Researcher: The target is a 3-hydroxyacyl-CoA dehydrogenase from Microbacteriaceae, possibly just one domain of it.

Target sequence: MPTLLNAAQSETAESVIPIRSRASSPERAPRSPFEADDFFDFQPSLREELPDPAPLLENLAKSAFEIIAGARDLDQIARWVTDPVYRDLLRRVILGTRVRRRNNAPVPRPRVSVMSMTMFEPRDGVIEATILLNTHPRVRAVAIRLEGLDKRWRASVLAVL

The starting design is a 63-residue minibinder: ARIRREIRRLRRKLRKFVRSMDRLRRRGGSGSPDENRSIARPIRKAARKLIRLEVEFRLEDEA

Structure prediction before any mutation:
Amino acid sequence: MPTLLNAAQSETAESVIPIRSRASSPERAPRSPFEADDFFDFQPSLREELPDPAPLLENLAKSAFEIIAGARDLDQIARWVTDPVYRDLLRRVILGTRVRRRNNAPVPRPRVSVMSMTMFEPRDGVIEATILLNTHPRVRAVAIRLEGLDKRWRASVLAVL
Amino acid sequence: ARIRREIRRLRRKLRKFVRSMDRLRRRGGSGSPDENRSIARPIRKAARKLIRLEVEFRLEDEA
Repeated sequence: MPTLLNAAQSETAESVIPIRSRASSPERAPRSPFEADDFFDFQPSLREELPDPAPLLENLAKSAFEIIAGARDLDQIARWVTDPVYRDLLRRVILGTRVRRRNNAPVPRPRVSVMSMTMFEPRDGVIEATILLNTHPRVRAVAIRLEGLDKRWRASVLAVL
Repeated sequence: ARIRREIRRLRRKLRKFVRSMDRLRRRGGSGSPDENRSIARPIRKAARKLIRLEVEFRLEDEA
């Protein structure tokens, strides 16, 4: 009766979907934006399988801006983003390269620092973050959604504004 | 089509908020931490709404 064992495996895979139905705690209230970074120290047991998202969020925000500016190779963050995010970033890189070539403009070397980062965990294994960058001279905002898959974070939304 | 227009509208609004905050910062405004936090709040709210719209759009596009 080997087919009955396969049905049990299918039910196990479907139990992953109910993670979204943890409606009893849809969000956690942080105390303050950046001082609440300790917020992740109180995560549910599923967070034990995922690394601290804060260093990744900072790196992704800065790298994405540098990539769009033409100063960093997109492949450096490819493993940390979903395919749709990668394609969106690539489109922006290609457009920026065309504009710089048409204007004979050099590739910039931007100075980028994080001014603030706030994180929110709407459900287990999902992070929504807002990062403000000082790109000298201008402030830019980056909105990131991380999803935990296979014990790794990946950005499913990465909007450089 | 409606979700895409809403995303574009929200991205434009969010860029305006960030520019306004940047302008105040550059003036070296005597802005208290409370004023800076107050200006940044609309940015945070808009960014979270943008994330939700982007997720919704991709789910509908894949369906």

Where does it sit?

Modeller: Its two helices lie across the target's strands, reaching nearby loops and helices. Every structure and binding outcome here is a prediction, with no measurement behind it. Each design is built on the best so far, which we call the reference.

Researcher: Binder R48 rests on target F120 and forms a salt bridge with E128. Does R48E tend to improve or spoil binding?

Modeller: It tends to spoil predicted binding, so R48 stays. The glutamate finds no stable contact, probably because it brings a negative charge near target E128, which is also negative.

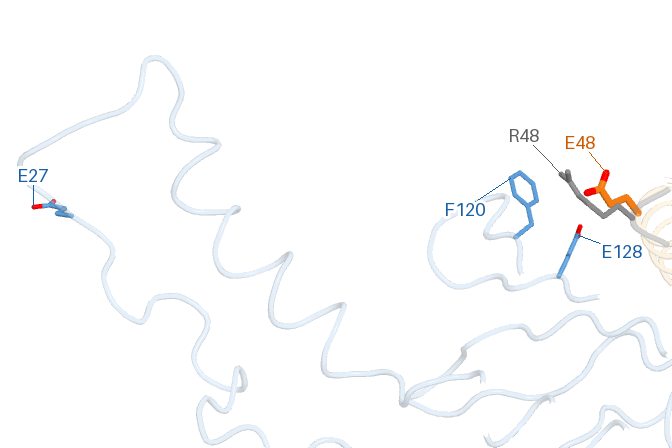
R48E beside target E27, F120 and E128, with the old side chain gray, the new one orange and target residues blue. The close-ups each come from a single predicted structure, whose polar contacts are dashed; the description keeps to bonds found in a majority of the models.

Researcher: Binder R15 touches target L161, while binder D22 lies against target V139 and hydrogen-bonds to its backbone. Does R15A+D22Y leave binding intact?

Modeller: No, predicted binding is severely impaired, and no reliable pose emerges. Alanine has little reach, and tyrosine may be too bulky to reproduce the hydrogen bond, but either could be responsible. The pair is dropped.

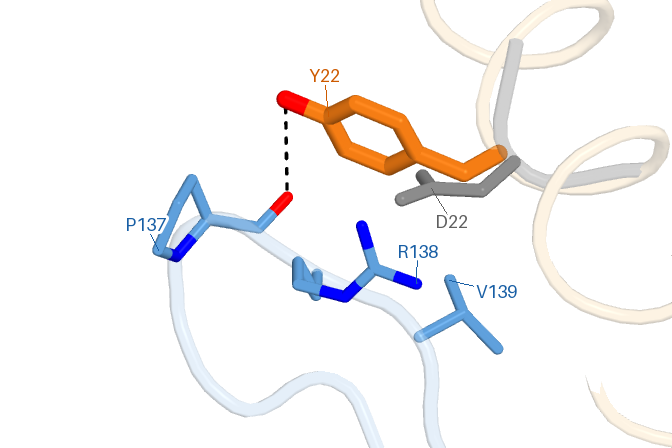
D22Y with target P137, R138 and V139.

Researcher: Binder L14 sits against target L161, and binder A40 has no consistent partner. How does L14I+A40I compare with the reference in affinity?

Modeller: It outperforms the reference in the prediction and replaces it. I14 keeps the L161 contact and I40 grazes target S116 and L132, although binder V18 loses touch with target R140. Extra nonpolar surface at 40 or a better fit at 14 could explain the gain.

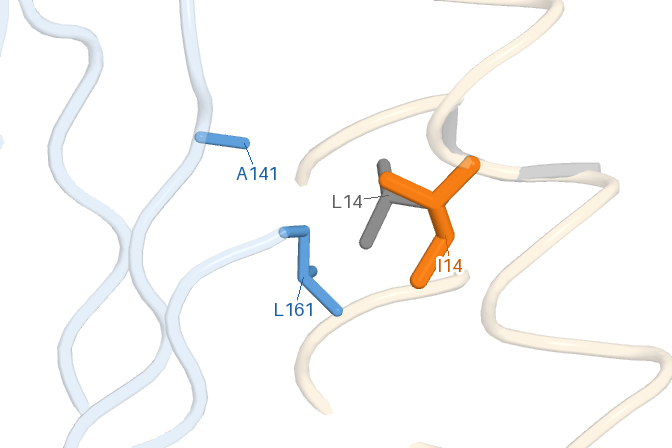
L14I with target A141 and L161.

Researcher: Binder R52, in the second helix, only brushes target E128. What does R52P do to affinity?

Modeller: It sharply reduces predicted affinity and is discarded. Proline still brushes E128. Elsewhere, binder R15 loses target L161, while binder D22, R25 and I43 pick up target R138, V139 and L132, respectively. Proline cannot donate a backbone hydrogen bond, so it likely distorts the helix.

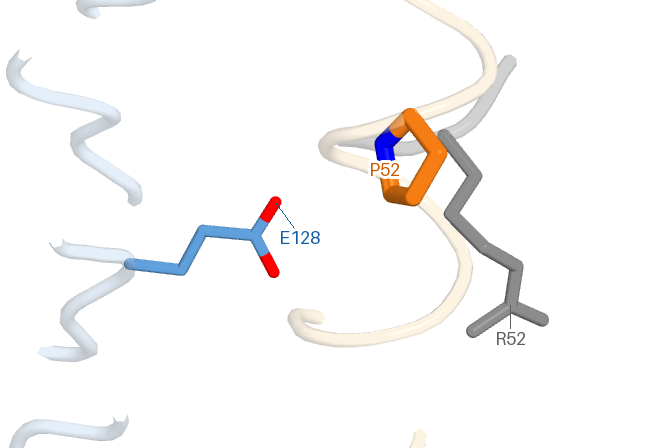
R52P with target E128.

Researcher: Binder D22 touches target V139 and bonds to its backbone. D22A: keep or toss?

Modeller: Toss; computed binding is much worse. Alanine holds no lasting contact. As the only substitution, it suggests that the aspartate is an anchor, its carboxylate accepting a hydrogen bond that a methyl group cannot.

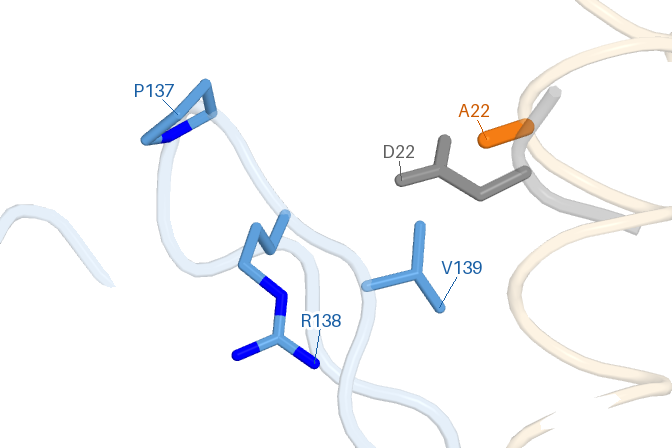
D22A with target P137, R138 and V139.

Researcher: Binder R15 leans on target L161, and binder I43 just reaches target L132 and A141. Your verdict on R15F+I43N: tighter, looser or the same?

Modeller: Far looser, as modelled, with no dependable pose, so both are rejected. A rigid ring may fit poorly at 15, or asparagine may be too polar for the nonpolar neighbours of 43. This design cannot separate the two.

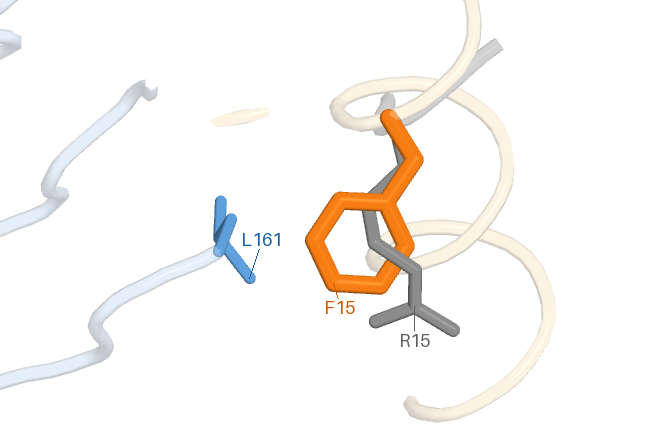
R15F with target L161, the variant overlaid on the earlier design's pose.

Researcher: Binder I14 nestles against target L161. Is I14E likely to help or hurt binding?

Modeller: It is predicted to hurt badly, leaving the binder's placement uncertain, and I14 stays. Leucine and isoleucine both work here, so the likely problem is burying a charge against a hydrophobic side chain.

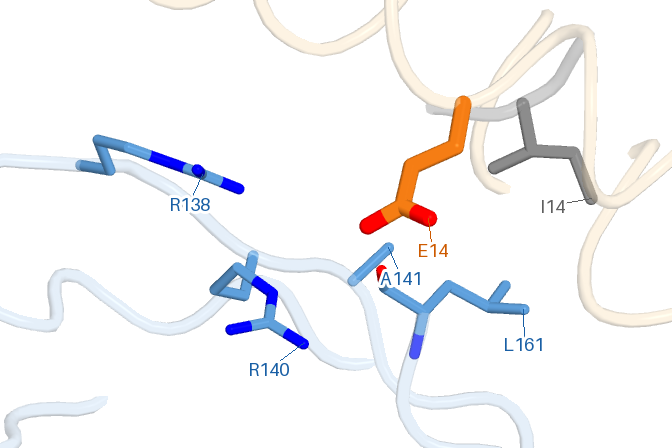
I14E superimposed on the earlier design's pose, with target R138, R140, A141 and L161.

Researcher: Binder V18 contacts target V139, R48 meets target F120 and E128, L50 meets target L161, and E54 meets target V157. Does binding survive V18A+R48K+L50E+E54D?

Modeller: No, computed binding falls steeply, no convincing pose remains, and the set is dropped. Three side chains get shorter, and L50E puts a charge beside L161. Weaker hydrophobic packing is plausible, but no single substitution can be blamed.

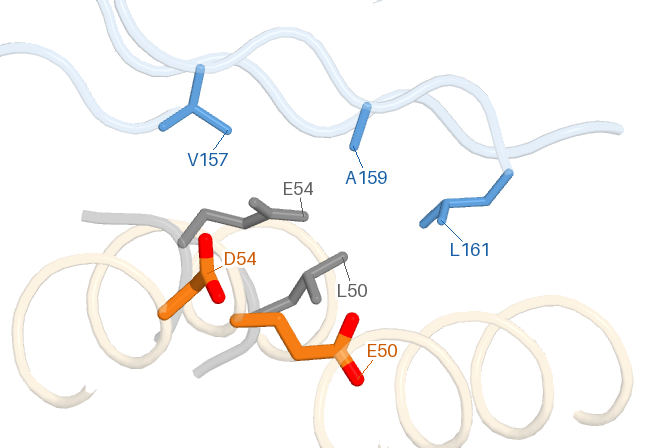
L50E and E54D placed on the earlier design's pose, with target V157, A159 and L161.

Researcher: Binder R25 lies on target M115. Binder R26 touches target P137 and hydrogen-bonds to its backbone. How does R25K+R26P measure up to the reference?

Modeller: It falls short in predicted affinity and is set aside. K25 trades M115 for the P137 backbone bond, P26 has no regular partner, and binder D22 stops packing against target V139. Proline may unsettle the first helix, though the lost packing could also matter.

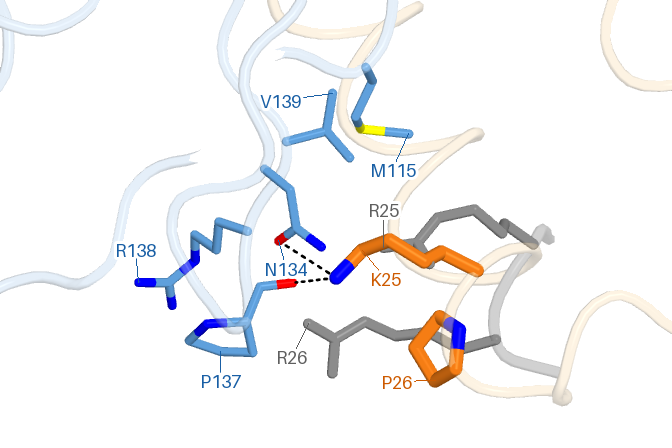
R25K and R26P with target M115, N134, P137, R138 and V139.

Researcher: What does R26K alone do to affinity, given that arginine's packing and hydrogen bond with target P137?

Modeller: It leaves predicted affinity about where it is, and the reference stands. Lysine retains neither contact, so they appear dispensable. That points to the proline or R25K as the trouble in the previous design.

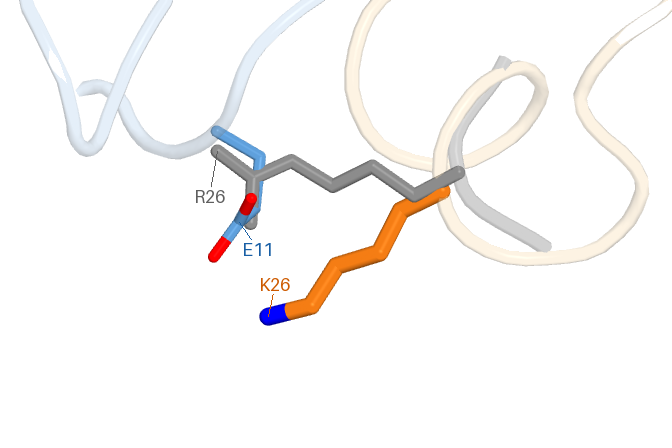
R26K with target E11, the old binder overlaid on the new pose.

Researcher: Binder R44 rests against target T118. Keep or toss R44V?

Modeller: Keep; modelled binding improves, making this the reference. Valine touches target F120 and T130 as well as T118. A compact, branched side chain probably fits the ring and the threonine methyl groups better than a long, charged one.

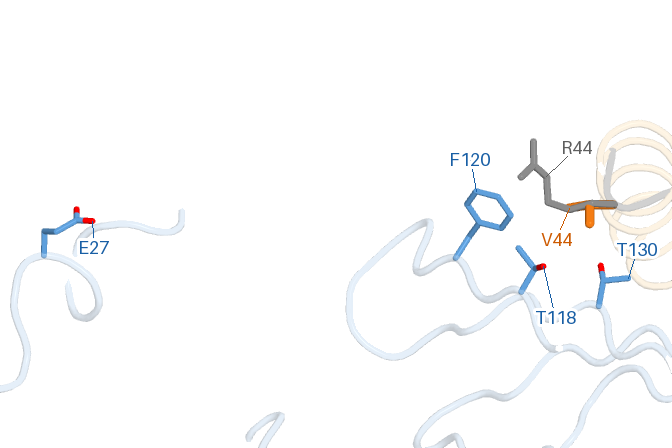
R44V with target E27, T118, F120 and T130.

Researcher: Binder R11 packs against target L161 and sits near target R92, another positive charge. Is R11L tighter, looser or the same?

Modeller: Much looser in the prediction, so R11 stays. Leucine only skims L161, and binder D22 gains a contact with target R138. Arginine's reach seems to be worth more than any relief from charge repulsion.

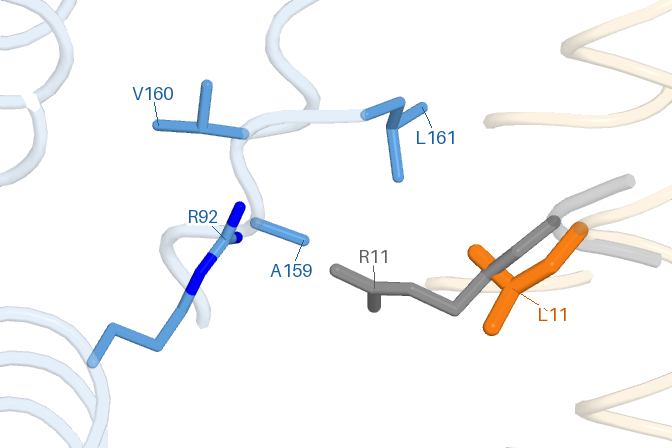
R11L with target R92, A159, V160 and L161.

Researcher: Binder A1 has no steady partner, V18 touches target V139, R25 touches target M115, and R58 now only grazes target S156. Does A1S+V18L+R25M+R58Q improve or spoil binding?

Modeller: It is expected to improve it, and all four carry forward. L18 spans target V139, R140 and A141, and M25 keeps M115. Q58 meets target P84 and hydrogen-bonds to the S156 backbone, while S1 remains free. Binder D22 and L50 lose their packing on target V139 and L161, respectively. Fuller coverage at 18 and the new bond may both help, but neither is isolated.

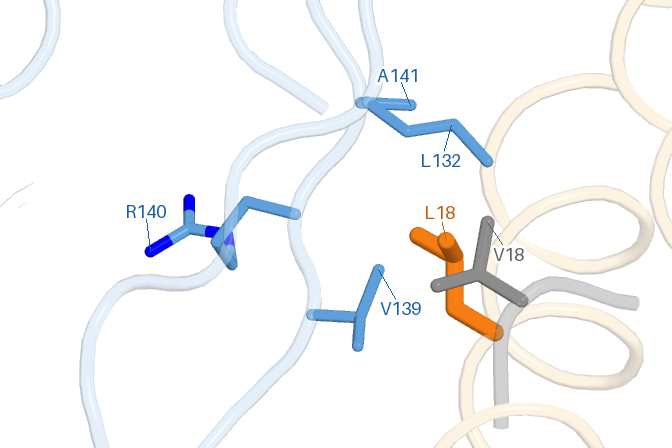
V18L with target L132, V139, R140 and A141.

Researcher: Binder D22 still bonds to the target's V139 backbone, and binder A46 makes no regular contact. Does D22E+A46G preserve binding?

Modeller: No, it impairs predicted binding and is not kept. The binder adopts a different pose, with E22 just brushing target L132 and G46 making no stable contact. The longer acid may misplace its carboxylate, or glycine may loosen the helix.

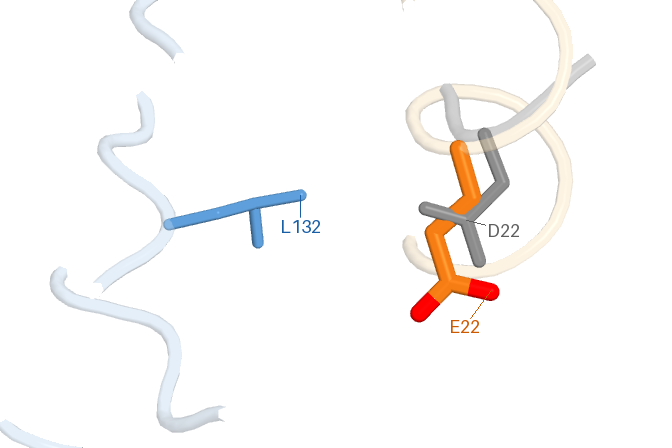
D22E with target L132, the old binder superimposed on the new pose.

Researcher: Binder A47 sits on target T130. How does A47R compare with the reference?

Modeller: It falls far short in computed affinity, with no trustworthy pose, so A47 stays. The helix likely lies too close to the target's strands here to accommodate a large, charged side chain.

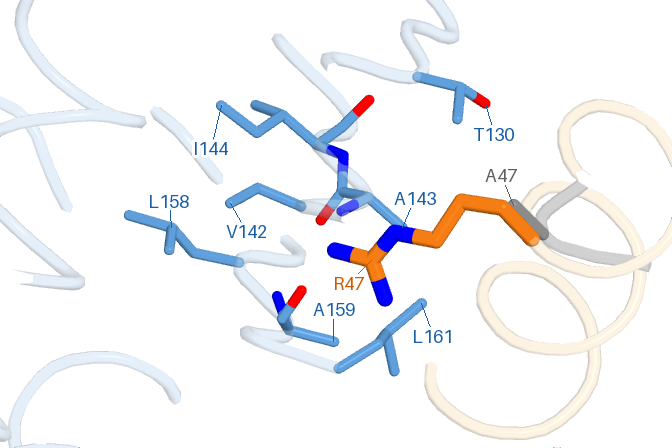
A47R overlaid on the earlier design's pose, with target T130, V142, A143, I144, L158, A159 and L161.

Researcher: Binder L18 covers target V139 to A141, and M21 touches target V139. Binder R52 now forms a salt bridge with target E128, and Q58 engages target P84 and S156. What does L18W+M21D+R52Y+Q58W do to affinity?

Modeller: It greatly reduces predicted affinity, and the binder finds no clear pose. Bulky tryptophans, a charge beside V139 and the loss of a salt bridge could each contribute. None of the four is kept.

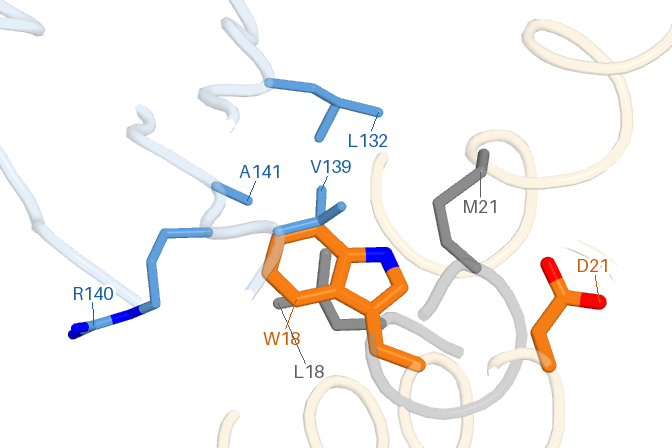
L18W and M21D placed on the earlier design's pose, with target L132, V139, R140 and A141.

Researcher: Binder D22 has that hydrogen bond to target V139. D22L: keep or toss?

Modeller: Toss; modelled binding worsens greatly. The pose shifts, and leucine only grazes target L132 and V139. Binder M21 moves from V139 to L132, R52 loses its bridge to target E128, and V55 leaves target R145. Leucine is close to aspartate in shape, so the missing hydrogen bond is the likely cause.

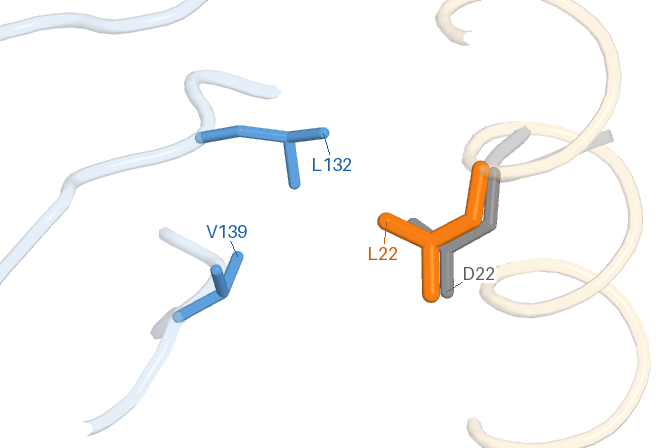
D22L with target L132 and V139, the old binder overlaid on the new pose.

Researcher: Which design is best overall?

Modeller: The one carrying A1S+L14I+V18L+R25M+A40I+R44V+R58Q. It is predicted to bind far better than the start, with a confidently modelled interface.

Final sequence: SRIRREIRRLRRKIRKFLRSMDRLMRRGGSGSPDENRSIIRPIVKAARKLIRLEVEFQLEDEA

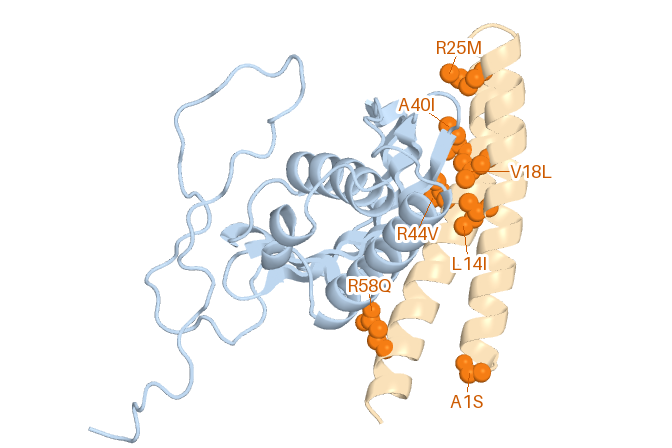
The final complex, with the target pale blue, the binder pale orange and side chains that differ from the start as orange spheres.

Researcher: So what does this target want from a binder?

Modeller: The predictions favor a nonpolar face held in place by a few polar contacts. On the binder's first helix, I14 covers target L161, L18 and M21 cover target V139, and M25 meets target M115. On the second, they favor a compact hydrophobic residue at 44, against target T118, F120 and T130, and a small one at 47. Binder I40, I51, E54 and V55 extend the packing, though their individual worth is untested.

Among polar residues, they favor aspartate at binder position 22 for the target's V139 backbone, and arginine at 48 for target E128, which binder R52 also engages. Binder R11 is worth retaining despite nearby target R92: in the final design it touches target L161 and bonds to the V160 backbone. Binder Q58 adds a bond to the target's S156 backbone, while position 26 tolerates lysine.

They argue against acids at binder positions 14 and 48, arginine's bulk at 47, leucine at 11, proline within the helices, and giving up the aspartate at 22.